# Fitting a helical minibinder to CpxP

The starting design was a 67-residue, three-helix minibinder modelled against CpxP, a periplasmic repressor from Enterobacterales.

Target sequence: MRHLCALAISSLFIVSTGYAQSVETEHKDQINQPCTTNDSLTQRIQSHMFDGIELSESQRQRMRDLTDQFRFRHSTTDIGDLKAMQKLTLSPDFDETAVRNQAQKIADEQVKLQVEMAHVRNQIYGLLTSSQKNQVQQNYEYRIDNLCDIKELQ

Starting design: MSAEEFLELIREALRRATGGDDSDDLQIVFFYVSLHYLIYGDEGADEVEEAANDAAEFLRRRRRRRS

Predicted starting complex, target first:
Amino acid sequence: MRHLCALAISSLFIVSTGYAQSVETEHKDQINQPCTTNDSLTQRIQSHMFDGIELSESQRQRMRDLTDQFRFRHSTTDIGDLKAMQKLTLSPDFDETAVRNQAQKIADEQVKLQVEMAHVRNQIYGLLTSSQKNQVQQNYEYRIDNLCDIKELQ
Amino acid sequence: MSAEEFLELIREALRRATGGDDSDDLQIVFFYVSLHYLIYGDEGADEVEEAANDAAEFLRRRRRRRS
């Protein structure tokens, strides 16, 4: 309960920030929102995938190693890319091609980060026993089934 | 690394996410939070929960300003 459930309780707030471009439909009706605006919610669901699993010390050491590898390998959005977008946005002449290229660069870094995190989660899953793997699968099914129900209860 | 050192990774990611970056560092915060609980259990869990709640509150405020 106390482990990561506080994050789950807050998950409805993530739905509202999903891609920011969802302004036209979901700003007032969180109880009846469709379960389709979910990149932030997907991330929070994935943060609960290992709930209730007790690792051996050998498994924990492998996970610390994987975390170190991720820390050294993952990319983050460079503030220079954000500043470049600001400069283009404030330009007297709107250059759609330049804006599209800059936006694509920022999006590509986000995709790369998602792939890297998914890879680490997959590597952790590969360290698990069959019983632990079954628990992960149940956690995913529970969270997905309850995401829409949680929204309706709020 | 120790629970405290790992907690500092969470706090650094949170600082980047809330420091005006339009980056994916909130995703990294929640990712590290899940790993911290898995690796260290209840060790430092109150501080981890505090960081996770700060990240969630920042996300909620960002949503409100955009809507």
């Amino acid at each position: 309960m106390r482990h990561l459930c506080a994050l789950a309780i807050s998950s409805l707030f993530i739905v509202s920030t999903g891609y920011a471009q969802s302004v036209e439909t979901e700003h007032k009706d969180q109880i009846n929102q469709p379960c389709t605006t979910n990149d932030s919610l997907t991330q929070r669901i994935q943060s609960h995938m290992f709930d209730g699993i007790e690792l051996s010390e050998s498994q924990r050491q492998r996970m610390r190693d994987l975390t170190d590898q991720f820390r050294f390998r993952h990319s983050t959005t460079d503030i220079g890319d954000l500043k470049a977008m600001q400069k283009l946005t404030l330009s007297p002449d709107f250059d759609e091609t330049a804006v599209r290229n800059q936006a694509q660069k920022i999006a590509d870094e986000q995709v790369k980060l998602q792939v890297e995190m998914a890879h680490v989660r997959n590597q952790i899953y590969g360290l698990l026993t069959s019983s632990q793997k079954n628990q992960v699968q149940q956690n995913y099914e529970y969270r997905i089934d309850n995401l829409c129900d949680i929204k309706e209860l709020q | 690394m120790s629970a405290e050192e790992f907690l500092e990774l969470i706090r650094e990611a949170l600082r980047r996410a809330t420091g005006g970056d339009d980056s994916d560092d909130l995703q990294i915060v929640f990712f590290y939070v899940s790993l911290h609980y898995l690796i260290y259990g209840d060790e430092g869990a109150d501080e981890v929960e505090e960081a996770a709640n700060d990240a969630a509150e920042f996300l909620r405020r960002r949503r409100r300003r955009r809507s």

The binder lay against the target mainly through helix 2. Its Phe30 rested on target Gln43 and Arg44, and its Phe31 sat among target Phe70, Met117, Val120 and Arg121. Further along, binder Leu35 met target Thr67, while binder Leu38 covered a nonpolar patch formed by target Phe50, Ile53, Leu55 and Met63. From helix 1, Phe6 and Leu9 reached target Thr67 and Arg71, respectively. Helix 3 touched target Thr17 through Leu59.

All structures and effects on binding described here were predicted, not measured. Each variant made one change to the working design, the best binder up to that point, and was compared with it.

## 1. A51L

With A51L in helix 3, the variant was expected to bind about as well as the starting design. Neither alanine nor leucine made a lasting contact with CpxP, although the binder shifted. A larger nonpolar side chain generally helps when it can be buried, and this one apparently found no target surface to cover. Ala51 was retained.

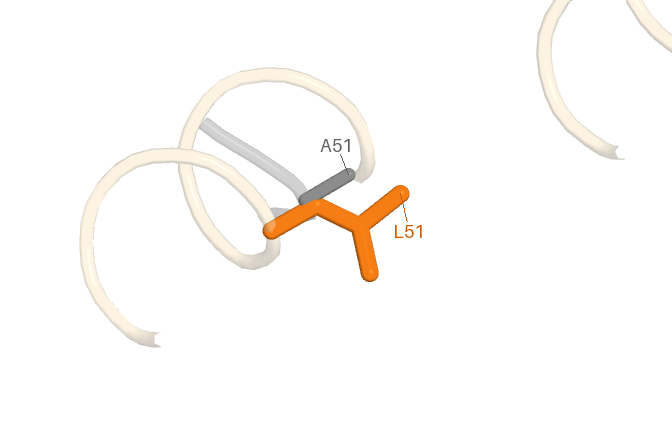
The A51L site, with no target residue near enough to draw; close-ups show the old side chain in gray, the new one in orange and any target residues in blue. The close-ups each come from a single predicted structure, whose polar contacts are dashed; the description keeps to bonds found in a majority of the models.

## 2. R63K

R63K, near the end of helix 3, left the expected binding essentially unchanged and was not kept. Both side chains are positively charged, and neither engaged the target consistently. The binder moved and its Ser34 lost contact with target Ser47, seemingly at little cost.

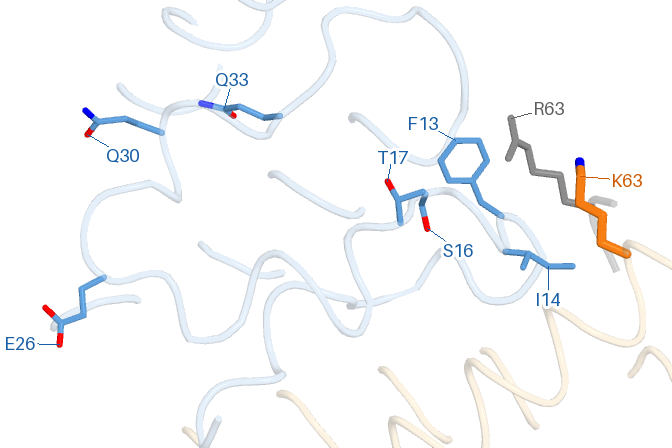
R63K, with target residues including Phe13, Ile14, Thr17 and Glu26.

## 3. D46L

The D46L variant was expected to be neither a stronger nor a weaker binder. Replacing a carboxylate with a hydrocarbon is a substantial chemical change, but this helix 3 position had no regular target partner in either form. Binder Ser34 again came away from target Ser47 as the pose adjusted. The starting sequence remained the working design.

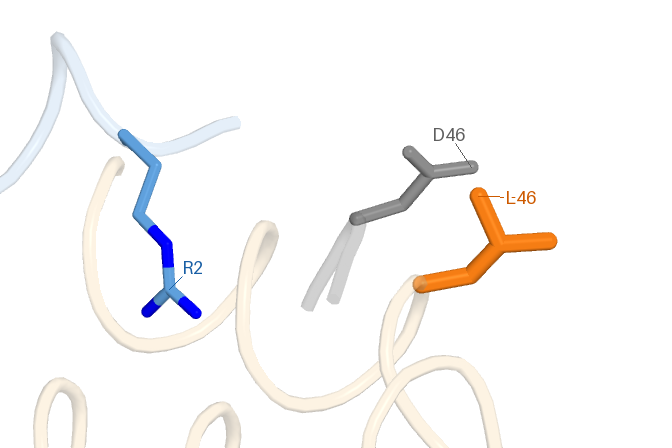
D46L, shown with target Arg2.

## 4. Y37F

Y37F removed a hydroxyl group from helix 2 and gave a binder of about the same expected strength. Tyr37 had only grazed target Arg2 and His3, and in the shifted pose phenylalanine held no persistent contact. The hydroxyl therefore seemed to matter little in this setting, and the change was set aside.

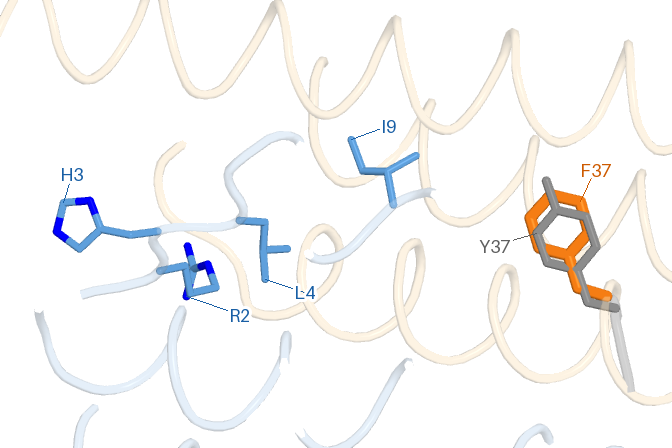
Y37F, with target Arg2, His3, Leu4 and Ile9.

## 5. L38K

The variant carrying L38K in helix 2 was expected to be a stronger binder. Leucine had lain against target Phe50, Ile53, Leu55 and Met63. Lysine still leaned on Phe50, and it added hydrogen bonds to the backbone of Phe50 and Ile53, where a target helix gives way to a loop. This site plausibly suits lysine because its carbon chain can cover nonpolar surface while its amino group reaches backbone carbonyls.

The binder also shifted. Its Met1 gained backbone hydrogen bonds to target Arg64 and Thr67, while its Asp24 left target Leu113 and its Phe31 and Tyr32 left target Phe70. L38K was carried forward.

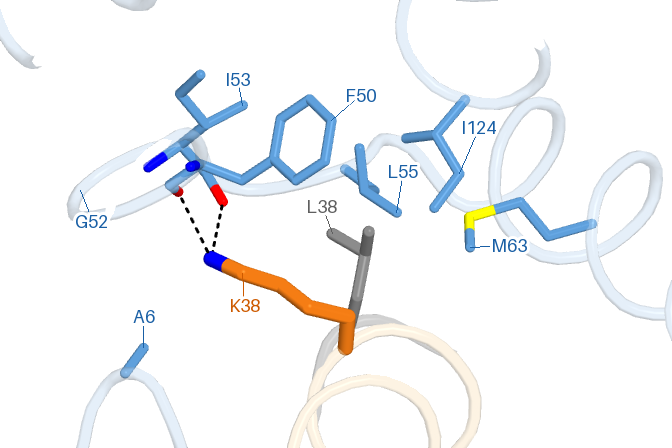
L38K, with target residues including Phe50, Gly52, Ile53, Leu55 and Met63.

## 6. Y37R

Adding Y37R beside the new lysine produced what was expected to be a much stronger binder. Tyr37 had been resting on target Ile9, whereas arginine had no stable target contact and the binder adopted a different pose. The local contacts do not explain the gain. Since phenylalanine had made little difference earlier, albeit without Lys38, one possibility is that trading the aromatic ring for a charged, flexible group favored another placement of the helix. The working design now carried both Y37R and L38K.

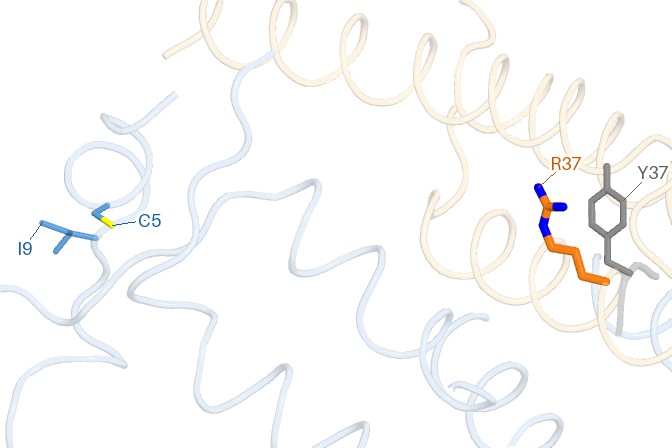
Y37R, shown with target Cys5 and Ile9.

## 7. F30Y

F30Y, in helix 2, was expected to make a much weaker binder and was discarded. Phe30 had lain against target Gln43 and Arg44, but tyrosine kept neither contact. As the binder moved, its Leu9, Leu26 and Phe31 lost their respective contacts with target Phe70, Gln43 and Gln46. New contacts, including a hydrogen bond from binder Gln27 to target Gln114, did not compensate. The extra hydroxyl may have lacked room or a polar partner where the ring had sat.

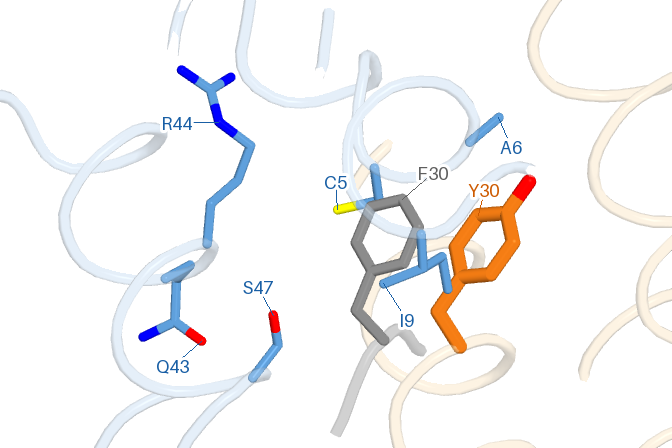
F30Y, with target residues including Gln43, Arg44 and Ser47.

## 8. K38L

Restoring the original leucine with K38L gave a variant expected to be a far weaker binder. Leucine touched target Phe50, Ile53 and Leu55, but its side chain could not reproduce lysine's hydrogen bond to the Ile53 backbone. The pose shifted, and the losses included binder Ile39's contact with target Arg60. This supported the idea that a polar tip was worth more here than broader nonpolar contact, even with Arg37 present. Lys38 stayed.

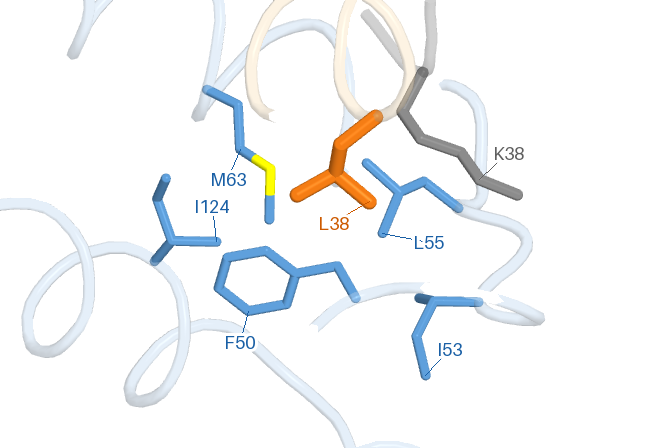
K38L, with target Phe50, Ile53, Leu55, Met63 and Ile124.

## 9. L35I

A much weaker binder was expected from L35I in helix 2. In the working design, Leu35 sat among target Phe50, Phe70 and Ile124. Isoleucine kept the last two but exchanged Phe50 for Met63, and binder Ser34 lost its hydrogen bond to the backbone of target Ser47. The two side chains are equal in size, so shape was the likely cause: isoleucine branches closer to the backbone and may have nudged the helix out of place. Leu35 was retained.

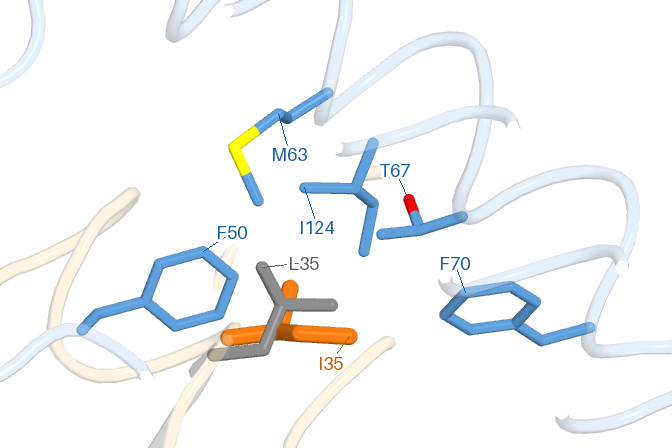
L35I, with target Phe50, Met63, Thr67, Phe70 and Ile124.

## 10. F6V

In helix 1, F6V yielded a variant expected to be a far weaker binder, and it was dropped. Phe6 had spanned target Thr67 and Phe70, while valine held on to neither. The binder shifted, forming some new hydrogen bonds but losing others, including the one between its Met1 backbone and that of target Arg64. A short, branched side chain probably could not replace the reach and flat face of the ring.

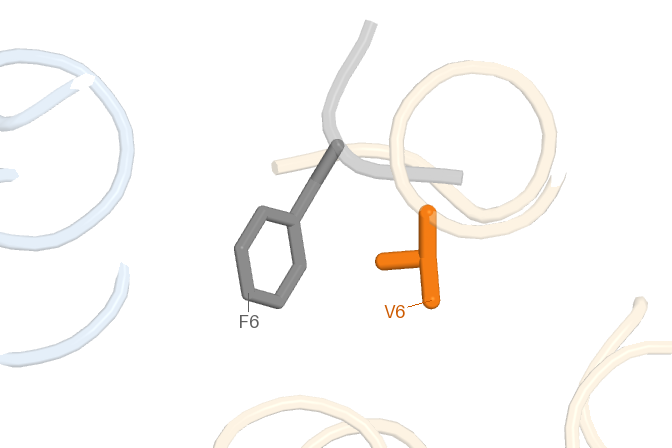
F6V, with the old binder laid onto the new pose and no target residue near enough to draw.

## 11. F6H

With F6H at the same position, expected binding was about level with the working design. Histidine kept the contact with target Thr67, though not with Phe70, and the pose held. Binder Phe31 lost touch with target Gln46, while binder Lys38 gained a hydrogen bond to the backbone of target Phe50. A flat aromatic ring, even a smaller and more polar one, appeared sufficient here. With no clear gain, the working design kept Phe6.

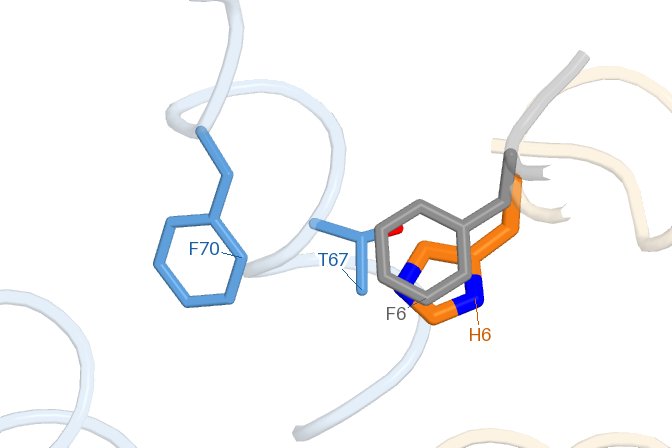
F6H, shown with target Thr67 and Phe70.

## 12. L35A

The L35A variant was expected to be a much weaker binder. Where leucine had fitted against target Phe50, Phe70 and Ile124, alanine merely brushed target Met63 and Thr67. The binder shifted, and its Met1 lost its hold on target Arg64 and Thr67. A methyl group presumably left the nonpolar site underfilled. Together with L35I, this suggested that both the bulk and the shape of leucine mattered, and Leu35 remained.

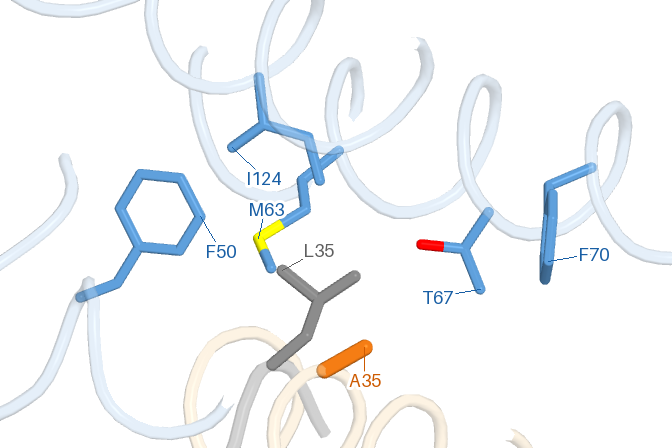
L35A, with target Phe50, Met63, Thr67, Phe70 and Ile124.

## 13. F6L

F6L was expected to give a far weaker binder and was not adopted. Leucine did not maintain the ring's contacts with target Thr67 and Phe70, and nearby binder Leu9 also left Phe70 as the pose moved. Binder Asp24 and Ile28 picked up target Leu113 without making good the loss. Because histidine was tolerated while valine and leucine were not, ring shape seemed more important at position 6 than hydrophobicity alone.

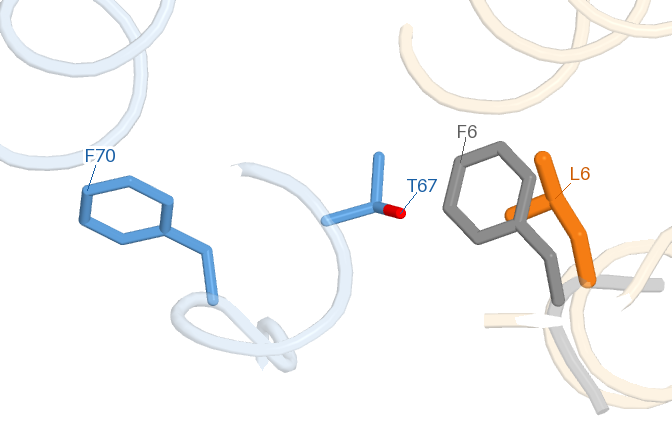
F6L, shown with target Thr67 and Phe70.

## 14. F31L

After F31L in helix 2, the design was expected to be a weaker binder. Phe31 had reached target Gln46, Met49, Phe50, Arg121 and Ile124, of which leucine retained only Gln46 and Ile124. The overall pose held, but binder Leu35 lost target Ile124, and binder Tyr40 lost its hydrogen bond to target Thr67. The smaller side chain probably filled this space between target helices less completely, so Phe31 was kept.

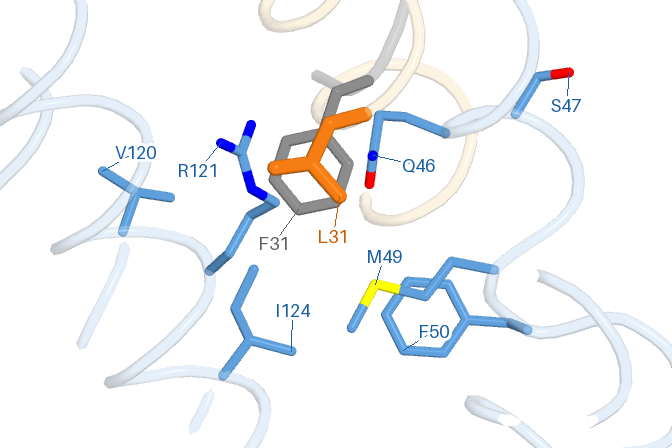
F31L, with target residues including Gln46, Met49, Phe50, Arg121 and Ile124.

## 15. A56R

A56R, in helix 3, resulted in a variant expected to be a weaker binder, and it was not carried forward. Alanine had lightly touched target Ser40, Gln43 and Arg44. Arginine found no lasting partner, and the binder shifted so that its Leu26, Phe30 and Ser34 no longer rested on target Gln43, Arg44 and Ser47, respectively. Added bulk, or repulsion from the positive charge of target Arg44, may have pushed this region apart.

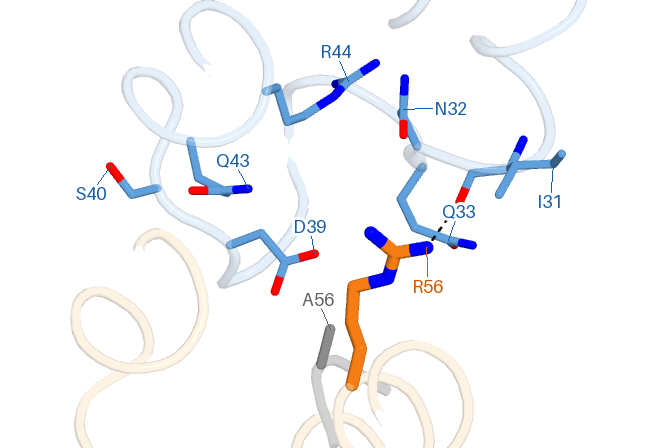
A56R, with target residues including Asp39, Ser40, Gln43 and Arg44.

## 16. R64K

R64K, near the binder's C-terminus, made no appreciable difference to expected binding. Neither arginine nor lysine was in regular contact with CpxP, and the positive charge was preserved, which probably explains the indifference. The working design kept its Arg64.

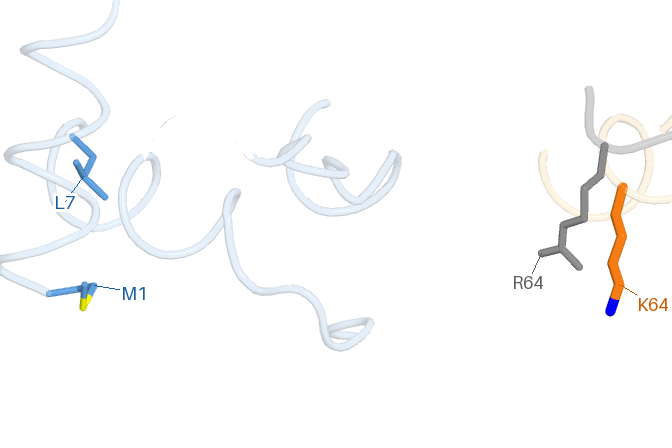
R64K, shown with target Met1 and Leu7.

## The final design

The best design overall came from variant 6, which combined L38K with Y37R. It was expected to be a much stronger binder than the starting design, and its interface was predicted with confidence.

Final design: MSAEEFLELIREALRRATGGDDSDDLQIVFFYVSLHRKIYGDEGADEVEEAANDAAEFLRRRRRRRS

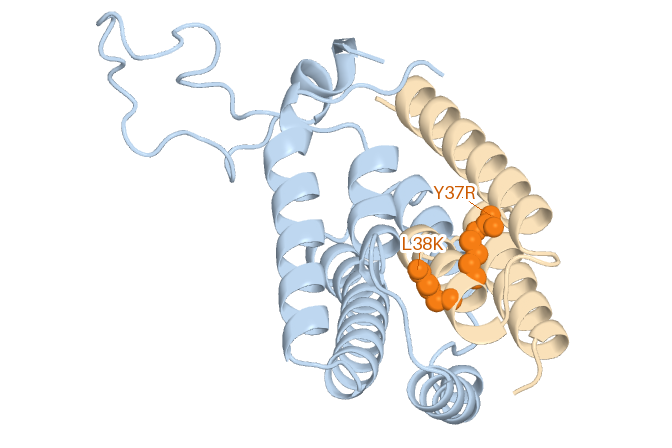
The whole final complex, with the target in pale blue, the binder in pale orange and the side chains changed by Y37R and L38K as orange spheres.

## What CpxP wants from a binder

The predictions favored an interface carried by binder helix 2. Position 30 preferred phenylalanine against target Gln43 and Arg44, and position 31 a broad ring reaching target Met49, Phe50, Arg121 and Ile124. Position 35 favored leucine among target Phe50, Phe70 and Ile124. At position 38, lysine both covered target Phe50 and hydrogen-bonded to the backbone of target Ile53. Arginine was favored at position 37, possibly through its effect on the pose. On helix 1, position 6 called for an aromatic ring, either phenylalanine or histidine, beside target Thr67.

Polar contacts surrounded this core in the final model, including salt bridges from binder Glu5 to target Arg71 and from binder Arg63 to target Asp39, though their contributions in that pose were not tested.

The predictions argued against adding a hydroxyl at binder position 30, shrinking 31 or 35, moving the branch point at 35, returning 38 to leucine, placing valine or leucine at 6, or introducing arginine at 56. Changes at helix 3 positions with no target contact made little difference. Overall, the models favored closely matched side-chain shapes and a well-placed hydrogen bond donor over hydrophobicity alone.